# Side-chain changes in a minibinder against a rhodanese-like protein

The target was a rhodanese-like domain-containing protein from *Ilyomonas limi*.

Target sequence: MRPAITKQEVQLLQQTNASVKMVDIRAIEEYEKQHIPRVMNIPAEHLNDNLIVFDREDIIVCICTHGKERSQQAAELLYHQGFKNTFYLLGGTAGWLNQETPLAKASTDISLLHLEAAMNNREN

Starting binder sequence: SEEEEKEELKAFYESVGMTEEELQKGYERQLELFEKHGSVPEALKELYEEFKREGKPILSLLAFIRMVLLMARIAERRAAQ

Here is the predicted structure of the unmutated complex.
């Protein structure tokens, strides 16, 4: 079973030079009604016909509404087609749109939290 | 709990073939890069380039990201006390 990935993890990866491809695998009608901004739509039944959009080194994040069976199965399909860095989005579209980013929500910069954690680790 | 979160991280990095020693070494490297840049995203960007240059799997980078986020959550909880 392919592992889940969270919004925070995706956003941190997107701030590196790593290639992250987010793909909404729902039907176009669901996608057009509400979707994560700037995320492409390839309905699950058309994934095998559209593999050319992916590079083998891509981190691929499969997205449905709630991050359940459909996105897990899509990630499994892409993994077996040779895309070894494939995940499904925990919580799906609904979870992403209801969560704030750590940088957007936190009153504390993640850099400060990282420094504080390093100080505590030294004491141990 | 914090212990459960640490066990989940251990299970993940073991599943990608990473040892505890490699994780510790990477954590120390990330602290150096954080001191250099003053920014977690900038430090992660350089760490990714090092991983790519060394041929390390991208899932190893994800293990470090998960560790950073865990440490941030722990620090946030302790600061709120």
């Amino acid at each position: 079973m392919r592992p889940a990935i969270t919004k925070q993890e995706v956003q941190l990866l997107q701030q590196t030079n790593a290639s992250v491809k987010m793909v909404d695998i729902r039907a176009i009608e669901e996608y057009e009604k509400q979707h994560i901004p700037r995320v492409m739509n390839i309905p699950a039944e058309h994934l095998n016909d559209n593999l050319i959009v992916f590079d083998r080194e891509d981190i691929i994040v499969c997205i449905c509404t709630h991050g359940k069976e459909r996105s897990q199965q899509a990630a499994e399909l892409l993994y077996h087609q040779g895309f070894k860095n494939t995940f499904y989005l925990l919580g799906g579209t609904a979870g992403w749109l209801n969560q704030e980013t750590p940088l957007a929500k936190a009153s504390t910069d993640i850099s400060l939290l990282h420094l504080e954690a390093a100080m505590n680790n030294r004491e141990n | 709990s914090e212990e459960e979160e640490k066990e989940e991280l251990k299970a993940f990095y073991e599943s990608v073939g990473m040892t505890e020693e490699e994780l510790q070494k990477g954590y120390e490297r990330q602290l150096e890069l954080f001191e250099k840049h003053g920014s977690v995203p900038e430090a992660l960007k350089e760490l990714y380039e090092e991983f790519k240059r060394e041929g390390k799997p991208i899932l190893s980078l994800l293990a470090f990201i998960r560790m950073v986020l865990l440490m941030a959550r722990i620090a946030e909880r302790r600061a709120a006390q």

All structures and binding outcomes described here were predictions drawn from computer models rather than measurements.

## V40A

V40A gave a weaker predicted binder. In the binder's third helix, Val40 had rested against Ile110 and Ser111 of the target, whereas alanine reached only Ile110. Binder Ile65 also lost contact with target Glu9. The branched valine probably filled this space better than a single methyl group, and the starting design remained the baseline.

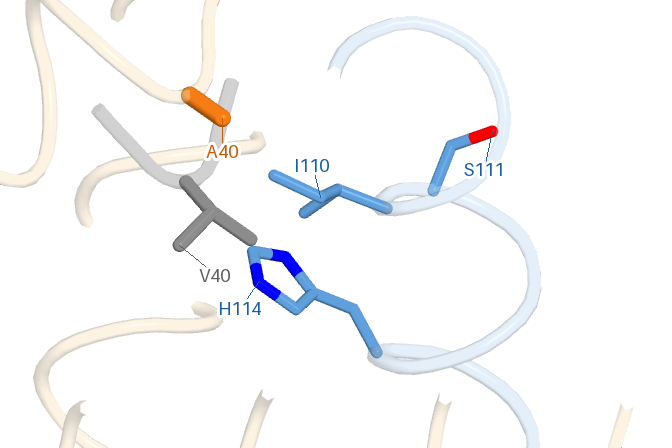
V40A is shown beside target Ile110, Ser111 and His114, with the old side chain in gray, the new one in orange and target residues in blue. Only one of the repeated predictions is pictured each time, with dashes for its possible hydrogen bonds; a bond that most other predictions lack is treated as absent in the text.

## Y48R

The predicted outcome of Y48R was a gain in binding. Tyr48, also in the third helix, had lain against target Thr16, Asn17 and Ala18, where a helix gives way to a loop. Arginine kept Thr16 and Ala18 but lost Asn17, and binder Glu49 lost its hydrogen bond to that same residue. These losses did not explain the improvement. Y48R was carried forward into the baseline.

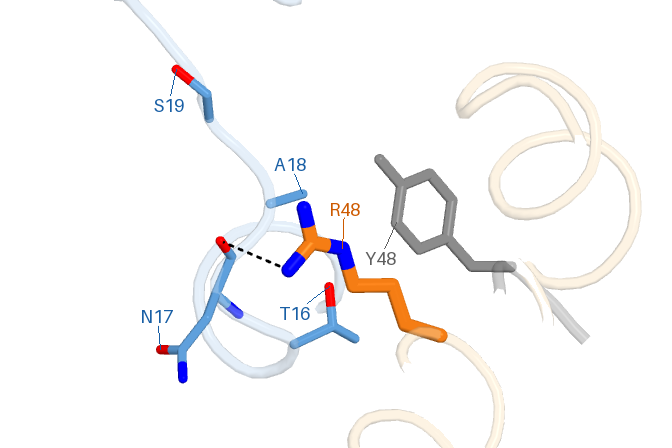
Y48R is shown with target Thr16, Asn17, Ala18 and Ser19.

## S15F and F34Y

Against the baseline, the variant combining S15F and F34Y lost on predicted affinity. In the first helix, phenylalanine reached target Pro3, where Ser15 had made no lasting contact. Position 34, in the second helix, engaged the target with neither ring.

The binder shifted, and although its Ile58 gained target Asn85, its Phe12, Leu59 and Leu61 parted from target Phe87, Asn85 and Thr16, respectively. The lost packing may have outweighed the gains, but neither change could be blamed alone. Both were discarded.

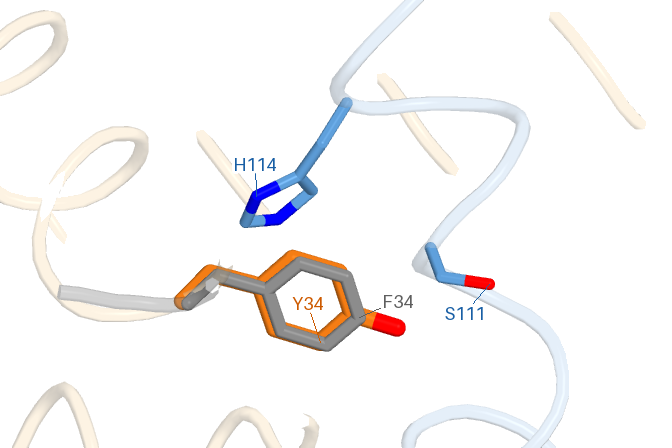
F34Y is shown near target Ser111 and His114, with the old binder laid onto the new pose.

## Q30Y and S60W

The mutant carrying Q30Y and S60W was expected to bind more avidly than the baseline. The changes put aromatic rings into the second and fourth helices, yet neither position held a steady target contact before or after in this comparison. The pose shifted, and binder Arg48 gained contact with target Asn17. The larger side chains may have acted indirectly, by altering how the binder's helices sat together. Both were retained, and their separate contributions remained unknown.

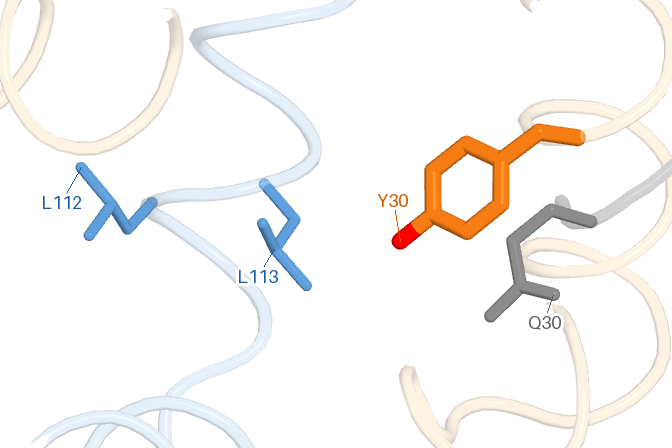
Q30Y is shown with target Leu112 and Leu113.

## A75E

A75E left predicted binding about the same. Ala75, late in the fourth helix, had no persistent contact, while the longer glutamate reached target Leu113. A leucine offers a carboxylate no polar partner, which may be why the added contact brought no benefit. The baseline was kept.

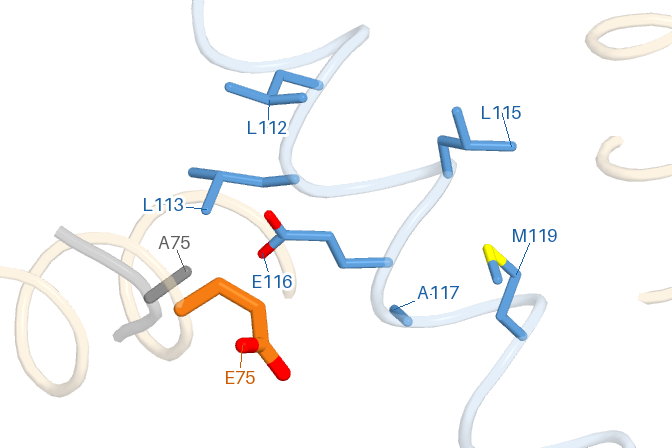
A75E is shown among target Leu112, Leu113, Leu115, Glu116, Ala117 and Met119.

## F34Y and A75E

The computed outcome of pairing F34Y with A75E was no real change in binding. Binder Phe34 touched target His114 in this baseline, but tyrosine did not, and position 75 stayed clear of the target as either residue. As the pose moved, binder Met71 met target Leu115, possibly offsetting the lost ring contact. Neither change was adopted.

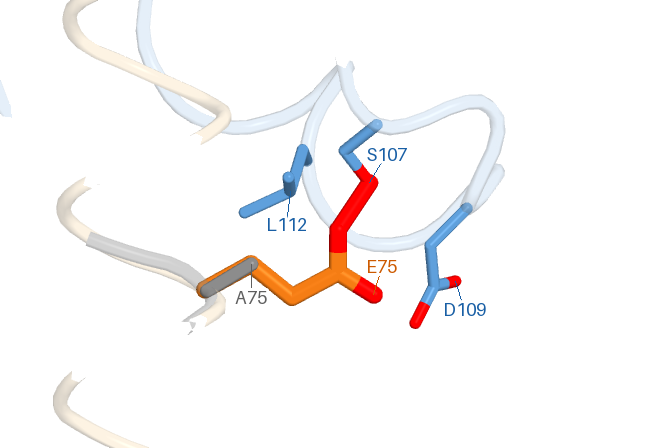
A75E is shown near target Ser107, Asp109 and Leu112, with the old binder superimposed on the new pose.

## E76A

The E76A variant tied with the baseline on predicted affinity. Glu76, in the fourth helix, had lacked a stable contact, whereas alanine lay against target Asp109 in a shifted pose. Binder Tyr27 and Met71 gained target Leu113, and binder Val68 gained target Ile110, while binder Ile65 lost target Glu9. Removing a negative charge near an aspartate might have helped, but the rearrangement yielded no net advantage, and Glu76 stayed.

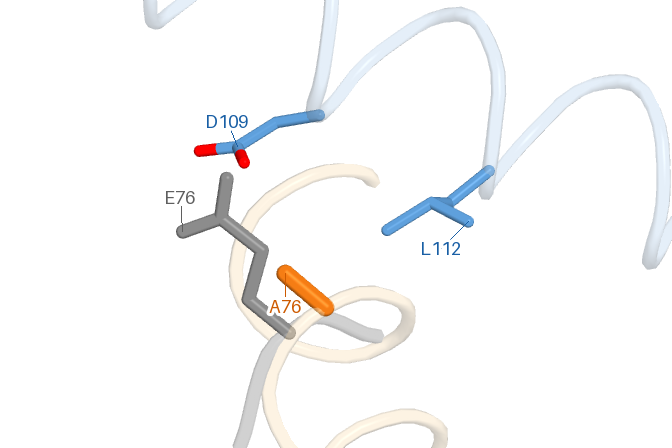
E76A is shown with target Asp109 and Leu112.

## I58V and A72Y

The mutant with I58V and A72Y was expected to bind much as the baseline did. Both sites lay in the fourth helix. Valine preserved the contact of Ile58 with Ile59 in a target strand, and tyrosine spread across target Ile110, Leu113 and His114, where Ala72 had held no steady contact. Either the broader packing added little or the smaller valine cancelled its benefit. The pair was set aside.

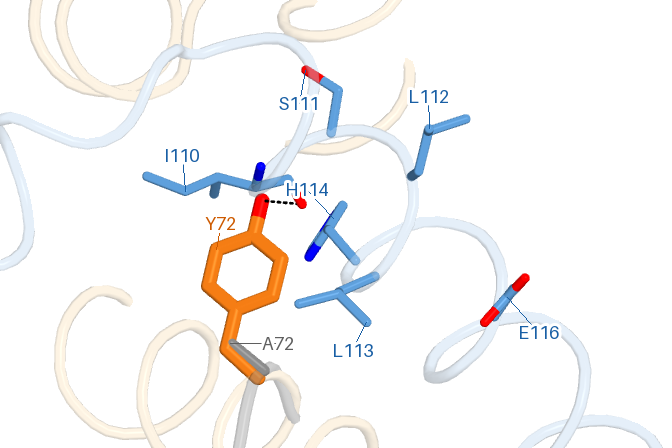
A72Y is shown against target Ile110, Ser111, Leu112, Leu113, His114 and Glu116.

## M71E

M71E made no real difference to predicted binding. Neither methionine nor glutamate at this fourth-helix site engaged the target consistently. Elsewhere, binder Leu31 gained contact with target Ala118, while binder Glu76 came close to the similarly charged target Asp109. The new packing and the repulsion may have balanced, and the baseline stood.

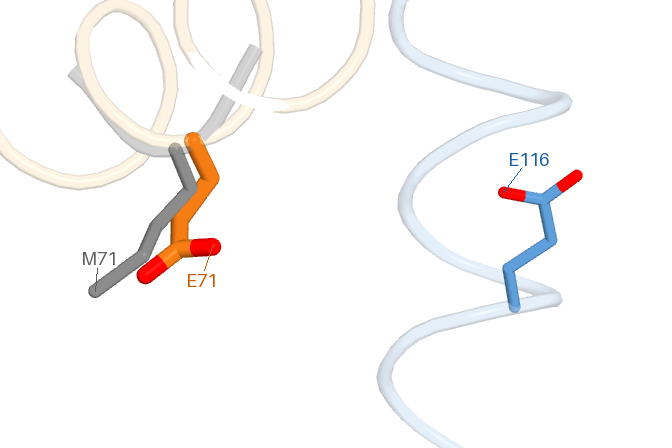
M71E is shown near target Glu116.

## R48Y

The modelled outcome of R48Y was a gain in binding. Binder Arg48 had hydrogen-bonded to the backbone of target Thr16 and lain along Thr16, Asn17 and Ala18. The restored tyrosine touched only Ala18, so the contacts again failed to account for the result.

Arginine had been favored here before Q30Y and S60W were introduced, and tyrosine was favored afterwards. The preference may therefore have depended on the surrounding residues and the pose. This variant became the baseline.

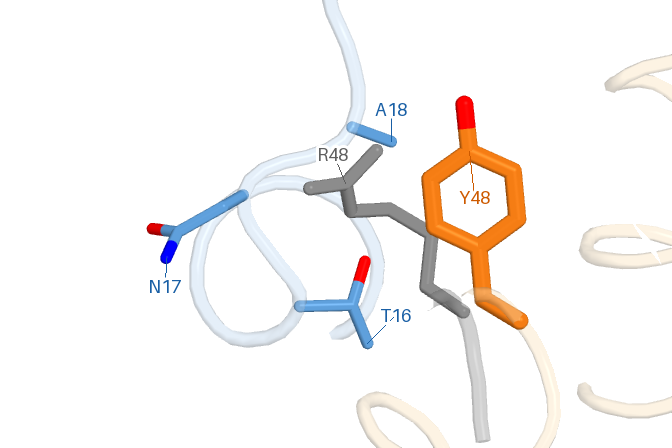
R48Y is shown with target Thr16, Asn17 and Ala18.

## L59R

Compared with the baseline, the L59R variant fell behind on predicted affinity. Binder Leu59, in the fourth helix, had nestled against target Ile59, Asn85 and Phe87. Arginine kept Asn85 and formed a hydrogen bond with it, but gave up both hydrophobic strand residues. Binder Leu69 also gained target Glu9. The new polar bond apparently could not repay the loss of nonpolar packing, and leucine was retained.

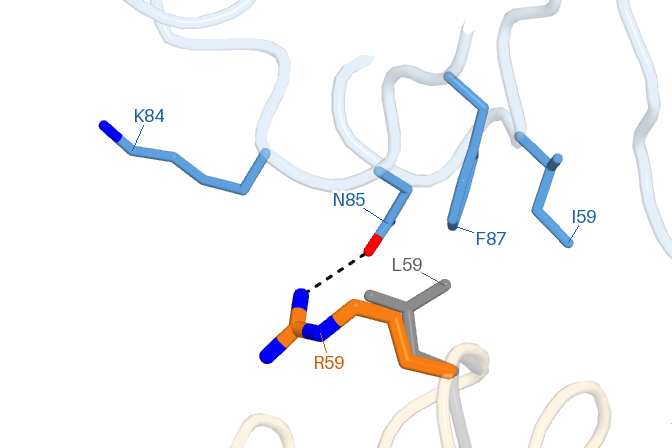
L59R is shown with target Ile59, Lys84, Asn85 and Phe87.

## K45H and R66H

The mutant bearing K45H and R66H was expected to bind far less avidly than the baseline. Lys45, in the third helix, had leaned on target Thr16. Arg66, in the fourth, had formed a salt bridge with target Glu9, lain against it and hydrogen-bonded to the backbone of target Ala4.

The variant could not be placed reliably on the target, so its contacts were unknown. Histidine is shorter than arginine and mostly neutral, making loss of the Arg66 interactions a plausible cause, although that change was not isolated. Both were rejected.

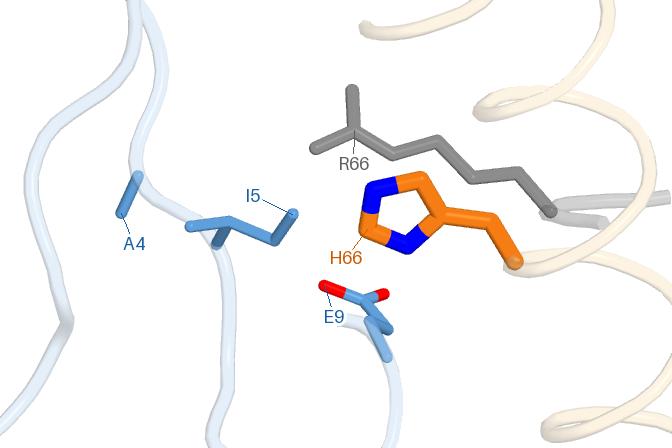
R66H is shown with target Ala4, Ile5 and Glu9.

## Y30W and K45E

Y30W with K45E produced a weaker predicted binder. In this baseline, binder Tyr30 lay against target His114 and hydrogen-bonded to it. Tryptophan, which lacks the hydroxyl, kept neither interaction. Position 45 left target Thr16 for Asn17, where glutamate made contact and hydrogen bonds, including one to the backbone. The pose shifted, and binder Tyr48 gained target Thr16 and Asn17.

The loss at His114 may have outweighed these gains, but the charge reversal could also have contributed. The baseline was unchanged.

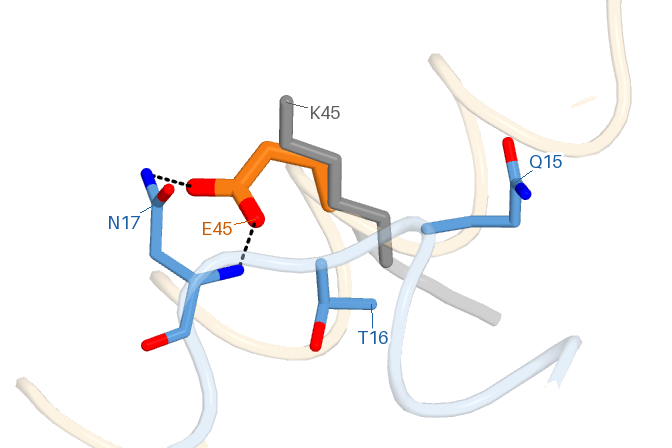
K45E is shown with target Gln15, Thr16 and Asn17.

## K45A

The predicted result of K45A was essentially unchanged binding. Alanine still touched target Thr16, suggesting that the length and charge of binder Lys45 were dispensable. This strengthened the suspicion that R66H and Y30W had driven the earlier losses, without ruling out harm from histidine or glutamate at position 45. Lysine stayed in the baseline.

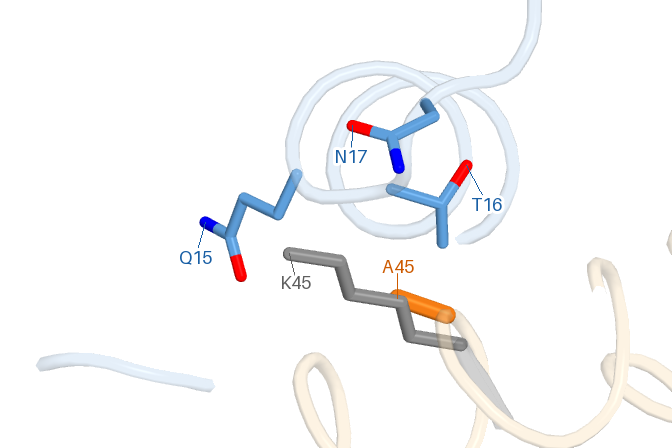
K45A is shown beside target Gln15, Thr16 and Asn17.

## E35Q and L44M

Against the baseline, the variant with E35Q and L44M lost heavily on predicted affinity. Glu35, in the second helix, had formed a salt bridge with target Arg122, whereas neutral glutamine made no lasting contact. Leu44, in the third helix, had only grazed target Leu12 and Thr16, and methionine brushed Thr16 alone.

Binder Val40 and Pro41 gained target Leu12, and binder Tyr48 gained target Asn17, without rescuing the variant. The broken salt bridge was the most evident explanation, though methionine might also have disturbed the packing between helices. Neither change was kept.

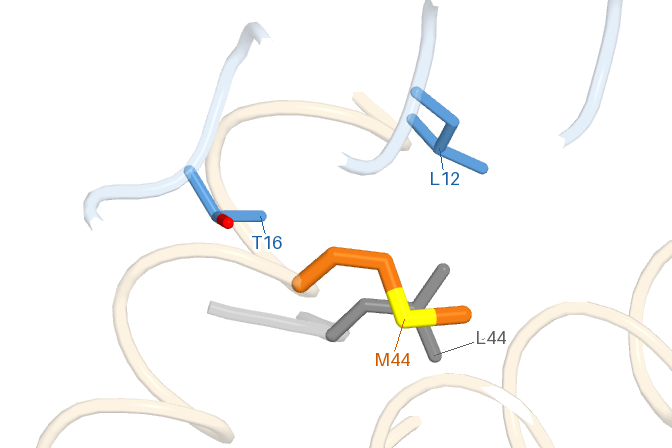
L44M is shown with target Leu12 and Thr16.

## K45R and F64V

The mutant combining K45R and F64V was expected to bind about as well as the baseline. Arginine preserved the contact with target Thr16 and added a hydrogen bond to the backbone of target Gln15. Position 64, in the fourth helix, had no steady target contact with either side chain. Binder Tyr48 gained target Thr16 and Asn17, and binder Glu49 hydrogen-bonded to Asn17, while binder Ile65 lost target Glu9. The extra polar bonds may have done little more than replace bonds to water, and the baseline was retained.

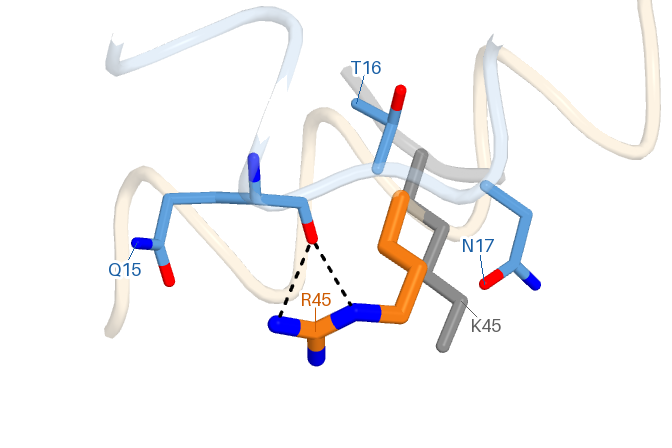
K45R, from the variant with F64V, is shown with target Gln15, Thr16 and Asn17.

## K45R and E76V

K45R with E76V brought no appreciable change in predicted binding. Binder Arg45 again touched target Thr16 and bonded to the backbone of target Gln15. At binder position 76, glutamate had contacted target Leu113, and valine met target Asp109 instead. The tie was consistent with the tolerance both sites had shown for alanine, and neither change was carried forward.

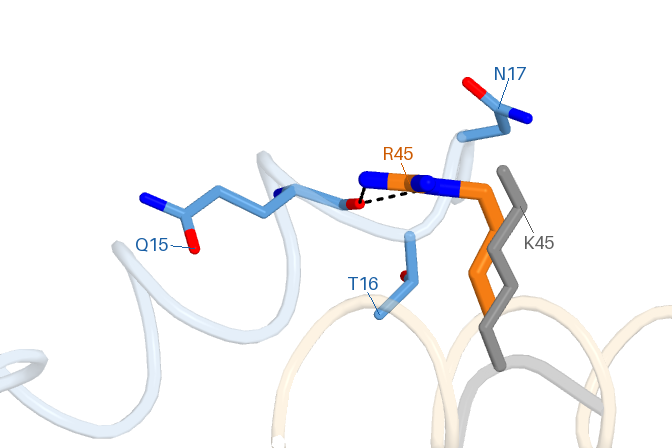
K45R, from the variant with E76V, is shown with target Gln15, Thr16 and Asn17.

## The resulting design

The best design was the baseline established by R48Y. Because that change reversed Y48R, it differed from the start only by Q30Y and S60W. Its interface was modelled with confidence, and it was predicted to bind far better than the starting design.

Final binder sequence: SEEEEKEELKAFYESVGMTEEELQKGYERYLELFEKHGSVPEALKELYEEFKREGKPILWLLAFIRMVLLMARIAERRAAQ

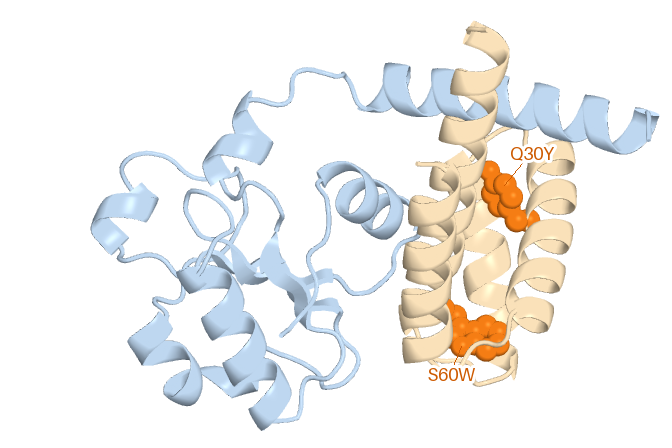
The whole final complex is shown with the target in pale blue, the binder in pale orange and the side chains that differ from the start as orange spheres.

## What the target wanted from a binder

The predictions favored a hydrophobic face on the fourth helix. Binder Ile58, Leu59, Leu61, Leu62, Ile65 and Leu69 together covered target Leu12, Leu13, Ile59, Phe87 and their neighbors. Of these, only Leu59 was changed alone, and it was preferred to a charged arginine. In the third helix, position 40 favored valine over alanine beside target Ile110.

The models also favored keeping a long cationic side chain at binder position 66 for target Glu9 and the Ala4 backbone, an acidic one at 35 for target Arg122, and tyrosine at 30 for target His114. Trp60 accompanied Tyr30 in the improvement despite making no steady target contact. The evidence for all four came from paired changes.

Binder position 48 favored tyrosine in the final background, while changes at 71, 72, 75 and 76 brought no predicted gain, and position 45 tolerated alanine or arginine. The predictions argued against breaking the salt bridges, shrinking Val40 or trading hydrophobic packing for a polar bond, and additional contacts alone were no assurance of tighter modelled binding.